The target is protein S100 from Galeoidea.

Target sequence: MCSKLTDLETCMQTMMAVFHKYACKDKDDKVFTLSNPELKELLSKELSGFVKGAADAEAVNKIMKKLDHDKDGEVNFQEFVVMVSSICIQCNDLLMAHIKQRK

Starting minibinder: SSKEDEKEMEKMAKEYEKKMKGLSKKEMKELLQKFMVEMMGFILMVMKRNGGDMKRASKLYDIVMKYAKKMKKMIKEKN

Modelled complex:
Amino acid sequence: MCSKLTDLETCMQTMMAVFHKYACKDKDDKVFTLSNPELKELLSKELSGFVKGAADAEAVNKIMKKLDHDKDGEVNFQEFVVMVSSICIQCNDLLMAHIKQRK
Amino acid sequence: SSKEDEKEMEKMAKEYEKKMKGLSKKEMKELLQKFMVEMMGFILMVMKRNGGDMKRASKLYDIVMKYAKKMKKMIKEKN
């Protein structure tokens, strides 16, 4: 498996796998979005080290409102990717700033 | 072919479902994670090989979600 995917393709693989694992519904429905409880579980299990208050319902609700551009109360894959990417960029920017000032 | 890809994925998914038996709740969650990663990798490889044939990829996705639902239910029902 991994020998046929590049490292970036493997990142795509993991991103899709995580999103759909949490978005998977108990019922046969064709909704492919994260509900508020599903987003809370994802943040607490996958991003607790980078998202302050991932276990706190009020904090998660604020994150939901920030991500939910169509105001349907759920997060789609695009919004999820934007969130993860924003965290990644912030981490890299902080690291590079620290390295630049290190002397 | 599309039918061969579906049969291969179904076989792999059934093996994961079978492995769930006798595992602790924690082990089941770890196995579900591994299942999801492997299945999405399979879908991406099929998409890469077949010039973005979305009909084939969508059928594979349906299989993945069918088994993910079963495995999540098994985890929820584990004591």
């Amino acid at each position: 498996m991994c020998s046929k995917l590049t490292d970036l393709e493997t990142c795509m693989q993991t991103m899709m796998a995580v999103f759909h694992k949490y978005a998977c519904k108990d019922k046969d429905d064709k909704v492919f979005t994260l509900s508020n409880p599903e987003l809370k579980e994802l943040l607490s299990k996958e991003l607790s080290g980078f998202v302050k208050g991932a276990a706190d319902a009020e904090a998660v609700n604020k994150i939901m409102k920030k991500l939910d551009h169509d105001k349907d109360g759920e997060v789609n894959f695009q919004e999820f990717v934007v969130m993860v990417s924003s965290i990644c960029i912030q981490c890299n920017d902080l690291l590079m700033a620290h390295i630049k000032q290190r002397k | 072919s599309s039918k061969e890809d579906e049969k291969e994925m179904e076989k792999m998914a059934k093996e994961y479902e079978k492995k769930m038996k006798g595992l602790s709740k924690k082990e089941m969650k770890e196995l579900l994670q591994k299942f999801m990663v492997e299945m999405m990798g399979f879908i991406l490889m099929v998409m890469k090989r077949n010039g973005g044939d979305m009909k084939r990829a969508s059928k594979l996705y349906d299989i993945v979600m069918k088994y993910a639902k079963k495995m999540k239910k098994m985890i929820k029902e584990k004591n």

Nothing here was measured in an assay; all structures and effects on binding are a model's predictions.

The first variant carried E15K, a charge reversal in the binder's helix 1, where E15 had no consistent contact with the target. Its predicted binding was weaker than that of the starting design. The model could not place the variant on the target with confidence, and the contacts do not explain why.

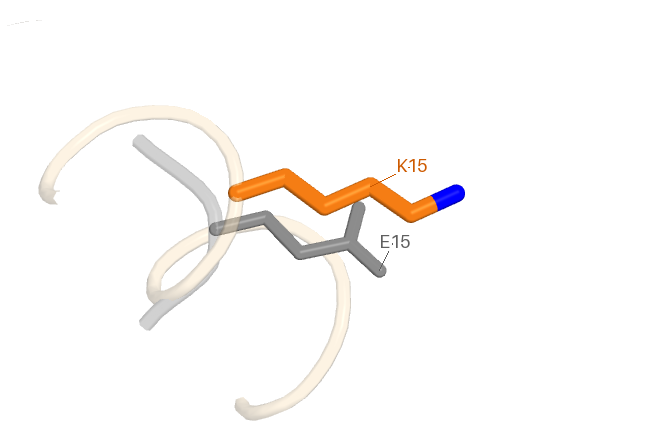
E15K, with the old side chain in gray and the new one in orange; target residues are blue in the close-ups, but none is near enough to appear here. Only one of the repeated predictions is pictured each time, with dashes for its possible hydrogen bonds; the text counts only contacts that most of the models share.

A68N changed an alanine in the binder's helix 3 that only grazed the target's C24. The predicted verdict was a loss. No reliable binding pose emerged, possibly because a larger, polar side chain was hard to accommodate so close to the target.

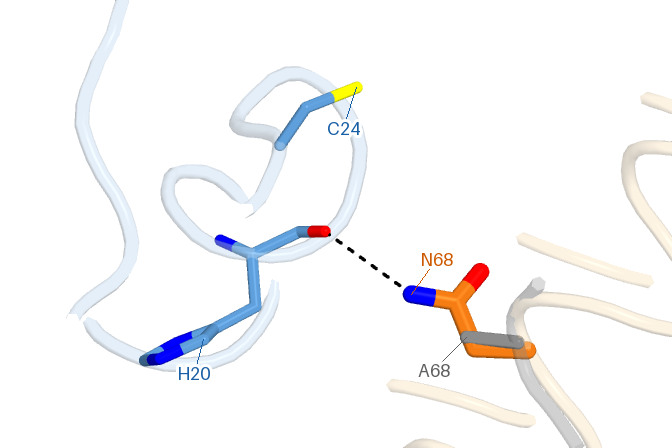
A68N, shown with the target's H20 and C24.

K72L replaced a helix 3 lysine that hydrogen-bonded to the backbone of the target's K21 and C24 and rested against C24. In the model, this variant performed worse than the best design so far, still the starting sequence. Its placement was uncertain. A leucine side chain cannot donate hydrogen bonds, so the edit probably removed an anchor to the target's backbone.

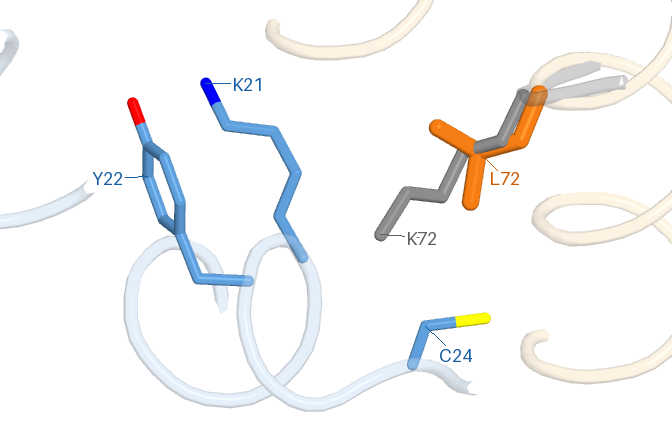
K72L, laid onto the earlier design's pose, with the target's K21, Y22 and C24.

G41L added a side chain in helix 2, where the glycine lightly brushed the target's L5 and Q13. Computed binding was weaker than that of the best design so far. The model settled on no convincing complex, which may mean that the helix lay too close to the target here to leave room for leucine.

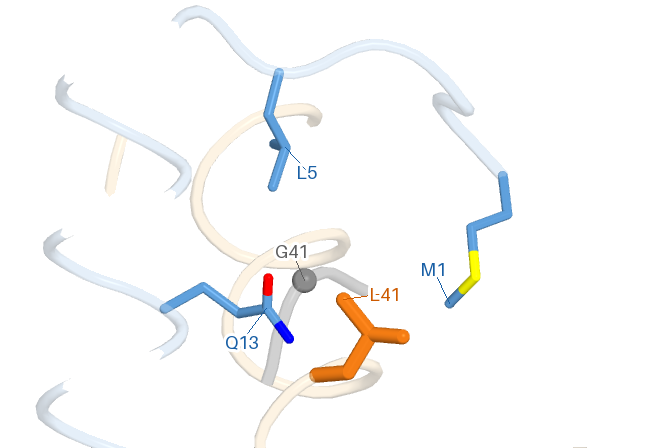
G41L, shown with the target's M1, L5 and Q13.

A68E put a negative charge in place of the helix 3 alanine that skimmed the target's C24. It was scored as a loss in predicted binding. As with asparagine, there was no dependable pose. Both results suggest that this position preferred a small or nonpolar residue, though they do not separate size from polarity.

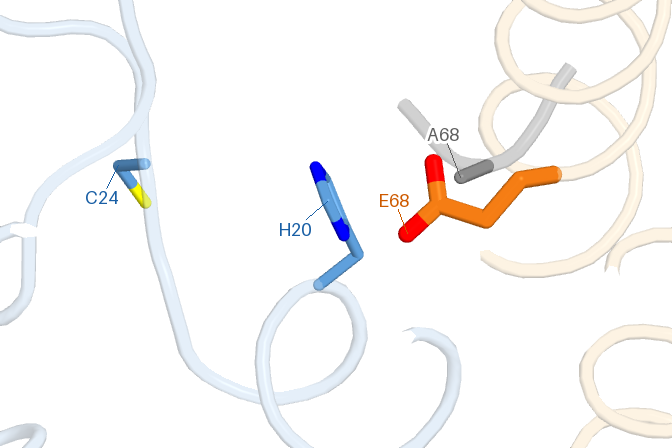
A68E, shown with the target's H20 and C24.

K76Q removed the charge from a helix 3 lysine that formed a salt bridge with the target's D26. The variant was predicted to perform about on par with the best design so far. Glutamine made only slight contact with D26, so that salt bridge apparently contributed little, as is common for ion pairs exposed to water. None of the edits up to this point was kept.

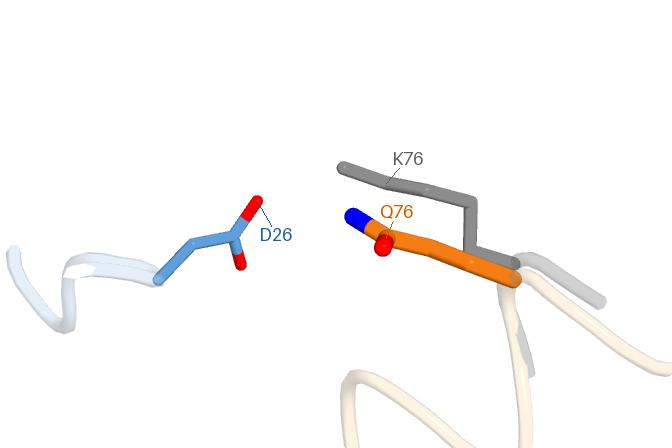
K76Q, shown with the target's D26.

M40W enlarged a helix 2 methionine that lay against the target's M16, A17 and H20. Predicted binding was stronger than that of the best design so far, and the edit was carried forward. Tryptophan touched the same residues, while the binder's Y61 lost its hydrogen bond to the target's H20. The broad, rigid ring probably covered this stretch of target helix well enough to outweigh that loss.

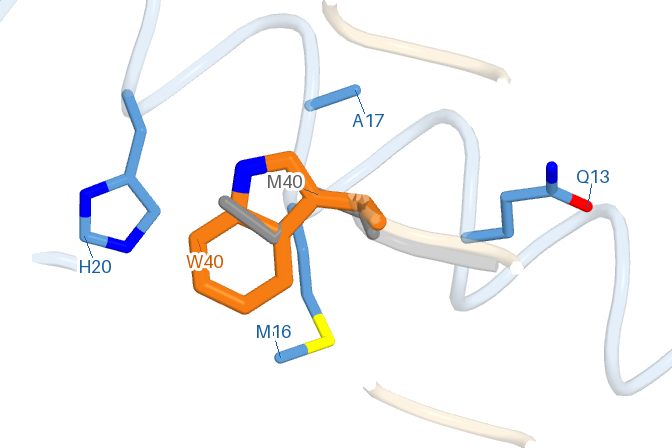
M40W, shown with the target's Q13, M16, A17 and H20.

V64F, made on top of M40W, changed a helix 3 valine that had no lasting contact with the target. The model's verdict was a gain, and this edit was kept too. Phenylalanine reached the target's H20 and F32, and the likely benefit was new aromatic packing across a gap that valine was too short to span.

Other contacts shifted as well. The binder's Q33 now leaned on the target's K21, its Y61 hydrogen-bonded to the backbone of the target's K30, and its M65 met the target's V31. The binder's K29 was no longer near the like charge of the target's K45, while its L32 and W40 lost contact with the target's K21 and A17, respectively.

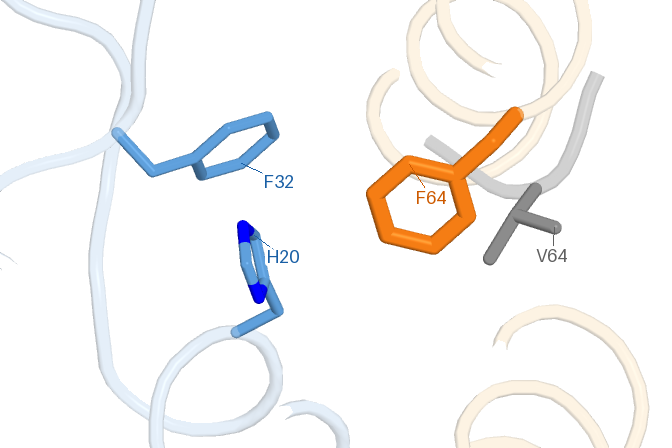
V64F, shown with the target's H20 and F32.

W40N put a small polar residue in place of the helix 2 tryptophan, which by then covered the target's M16 and H20. In the prediction, it performed far worse than the best design so far, and W40 stayed. Asparagine reached only M16. The binder's Y61 moved from the target's K30 backbone back to H20, and its V37 picked up the target's A17, but these did not compensate. The order of tryptophan, then methionine, then asparagine suggests that this site rewarded a large nonpolar surface.

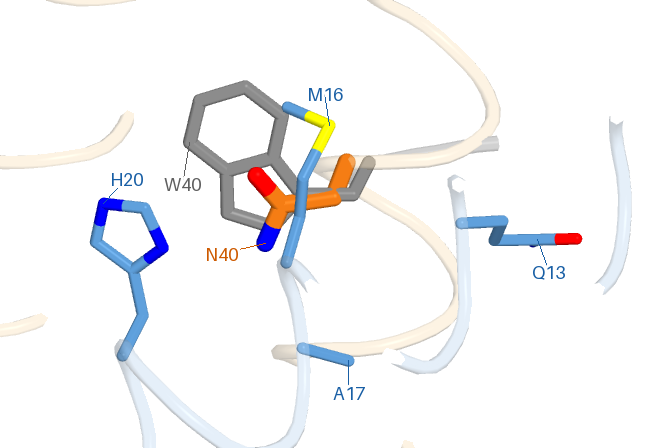
W40N, shown with the target's Q13, M16, A17 and H20.

M65R introduced a positive charge in helix 3, where methionine sat against the target's K30, V31 and F32. Modelled binding was stronger than that of the best design so far, so M65R joined M40W and V64F. Arginine formed salt bridges with the target's D26 and D29, hydrogen-bonded to the backbone of D29 and K30, and lay along D29, K30 and F32.

Nearby, the binder's A68 and K69 both gained contact with the target's F32, and K69 left the target's K25 and paired with D26. This acidic patch, with its accessible backbone, probably suited a hydrogen-bond donor better than a nonpolar methionine.

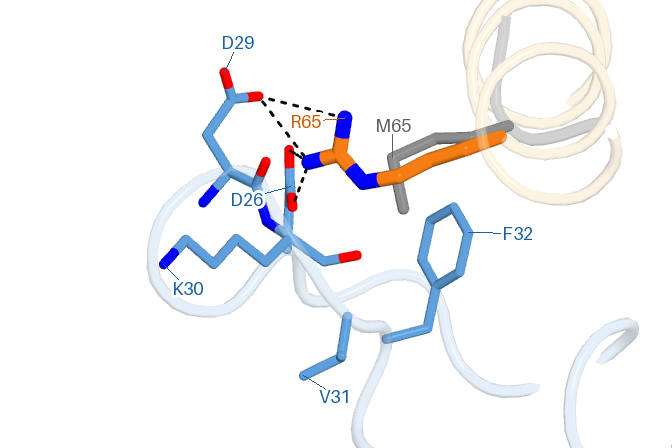
M65R, shown with the target's D26, D29, K30, V31 and F32.

M36F placed an aromatic ring in helix 2, where methionine nestled against the target's A17, H20 and K21. The computed verdict was a large loss, and the edit was dropped. Phenylalanine touched the same residues, but the binder's F64 lost its contact with the target's F32. The rigid ring may have fitted poorly where a flexible chain could adapt, disturbing the neighboring packing.

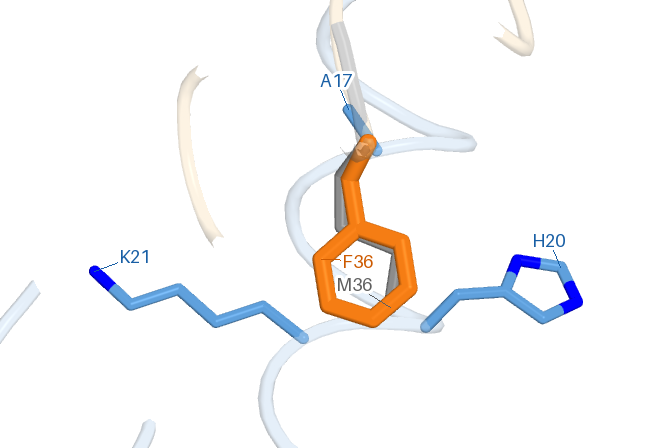
M36F, shown with the target's A17, H20 and K21.

V37N changed a helix 2 valine whose backbone hydrogen-bonded to the target's Q13. Against the target, its predicted performance was roughly level with the best design so far, and valine was retained. The hydrogen bond survived, although the binder's A68 lost touch with the target's F32. A contact made through the backbone would plausibly tolerate this change of side chain.

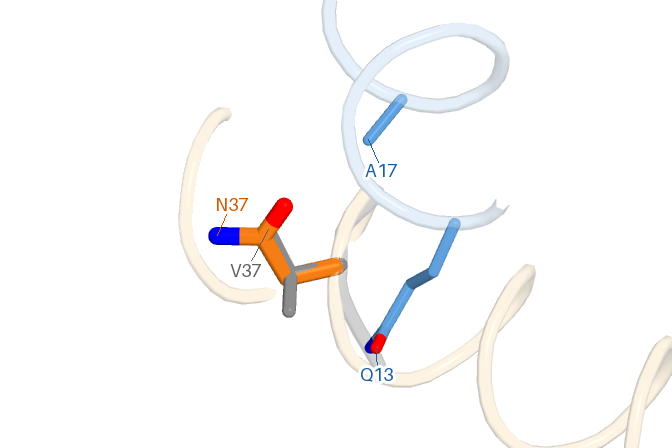
V37N, shown with the target's Q13 and A17.

R49Q neutralized a helix 2 arginine with no persistent target contact. Expected binding was about the same as that of the best design so far, and the edit was not adopted. Glutamine only just reached the target's S3, so neither residue seemed to contribute much at this edge of the interface.

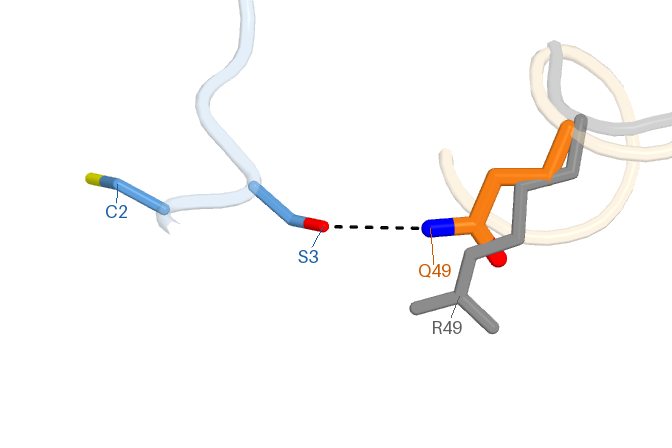
R49Q, shown with the target's C2 and S3.

L44G removed a helix 2 side chain that packed against the target's M12, Q13 and M16. The model scored it as a large loss, and it was discarded. No trustworthy bound arrangement was found. Glycine probably left the target's methionines uncovered, and its flexibility may also have destabilized the binder's helix.

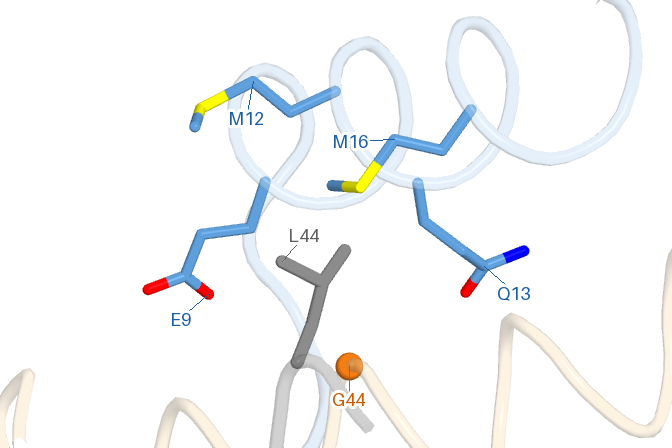
L44G, shown with the target's E9, M12, Q13 and M16.

L44F exchanged the same leucine, seated on the target's M12, Q13 and M16, for an aromatic residue. This variant was predicted to perform far worse than the best design so far, so leucine remained. Phenylalanine kept those contacts and added the target's L5 and E9, while the binder's W40 and M47 gained the target's A17 and M16, respectively. The contacts alone do not explain the loss. One possibility is that the site fitted leucine closely and accepted a ring only with strain.

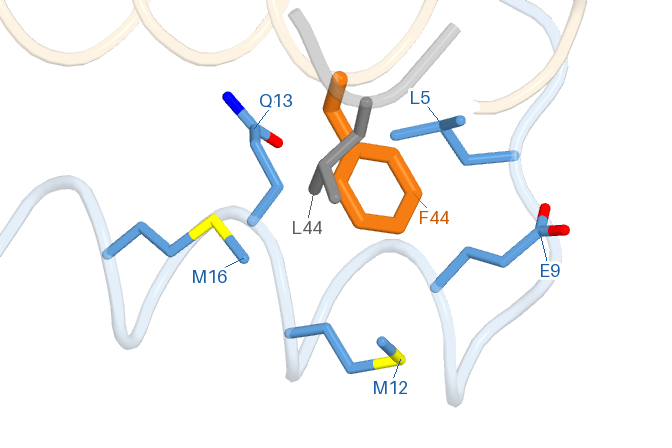
L44F, shown with the target's L5, E9, M12, Q13 and M16.

M36N put a short amide in place of the helix 2 methionine that contacted the target's A17, H20 and K21. Predicted binding was far weaker than that of the best design so far, and M36 was kept. The model could not position this variant reliably. Together with M36F, the result suggests that the site needed both the nonpolar reach and the flexibility of methionine.

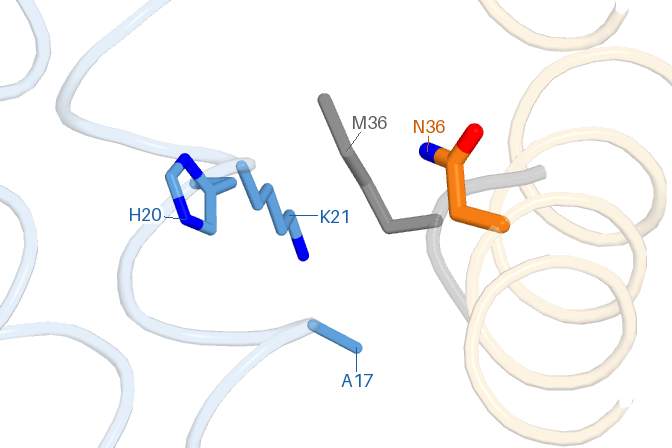
M36N, shown with the target's A17, H20 and K21.

R65E reversed the charge of the helix 3 arginine that paired with the target's D26 and D29 and also contacted K30 and F32. The verdict was a large predicted loss, and arginine stayed. Glutamate still touched F32 but formed its salt bridge with the target's K25. The binder's Y61, A68 and K69 lost their respective links to the target's K30 backbone, F32 and D26. Repulsion from the aspartates and the loss of a hydrogen-bond donor probably cost much more than the new ion pair returned.

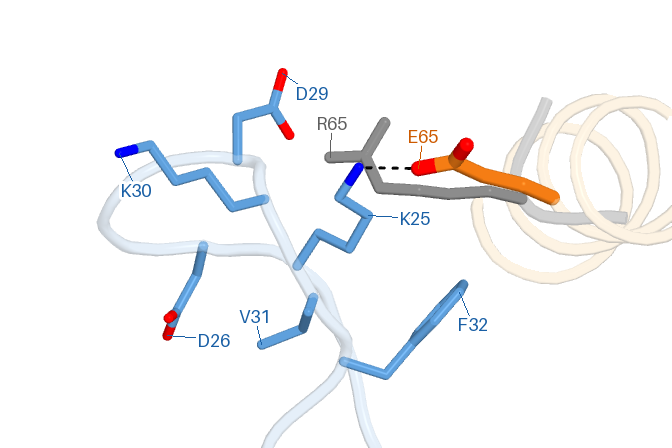
R65E, shown with the target's K25, D26, D29, K30, V31 and F32.

R65H replaced that arginine, with its ties to the target's D26, D29, K30 and F32, by a shorter, mostly uncharged ring. In the model, it performed about as well as the best design so far and was not carried forward. Histidine hydrogen-bonded to D26 and still lay against D29, K30 and F32, though the binder's K69 lost contact with the target's F32. Hydrogen bonding and packing may therefore have been enough here without a full positive charge.

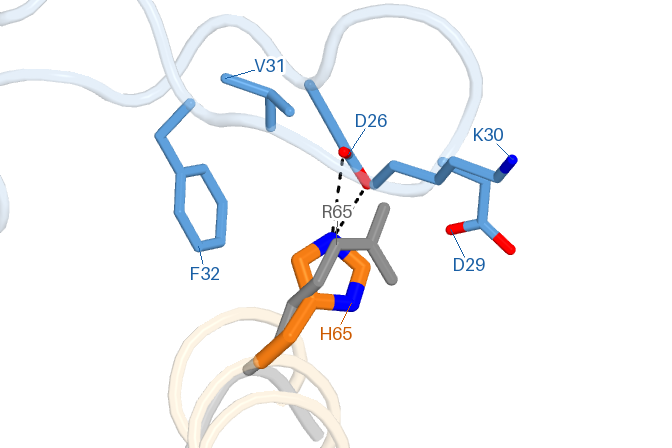
R65H, shown with the target's D26, D29, K30, V31 and F32.

The best design overall carried M40W, V64F and M65R. It was predicted to bind far better than the starting design, and the model was confident in its interface.

Final sequence: SSKEDEKEMEKMAKEYEKKMKGLSKKEMKELLQKFMVEMWGFILMVMKRNGGDMKRASKLYDIFRKYAKKMKKMIKEKN

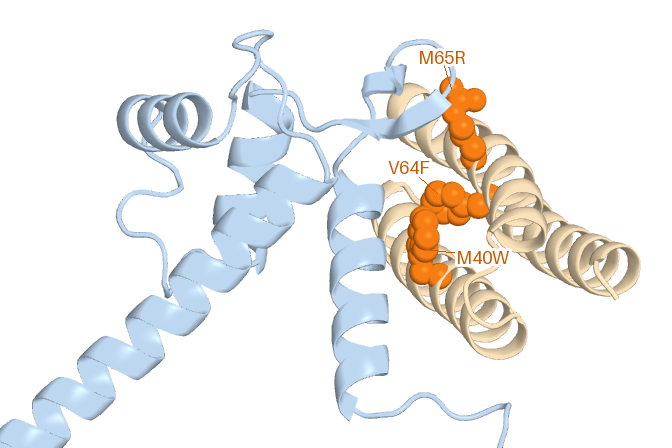
The whole final complex, with the target in pale blue, the binder in pale orange and the side chains that differ from the start as orange spheres.

For this target, the predictions favored well-fitted nonpolar side chains along the target helix running through M12, M16, A17 and H20. On the binder's helix 2, that meant a flexible methionine at 36, a broad tryptophan at 40 and a leucine at 44. On helix 3, they favored an aromatic ring at 64 to reach the target's H20 and F32, and a hydrogen-bond donor at 65, arginine or histidine, facing the target's D26 and D29. They also favored keeping lysine at 72 to hold the target's backbone. The binder's Q33, M45, K48, Y61 and K69 made modelled contacts too, but were never edited, so their importance is untested.

The edits tried at binder positions 37, 49 and 76 made little predicted difference. The predictions argued against bulk at 41, larger polar residues at 68, short polar residues at 36 or 40, glycine at 44, a negative charge at 65 and, for unclear reasons, lysine at 15. They also argued against treating aromatic rings as a general remedy: rings improved predicted binding at 40 and 64, but phenylalanine sharply weakened it at 36 and 44, even where it touched more of the target.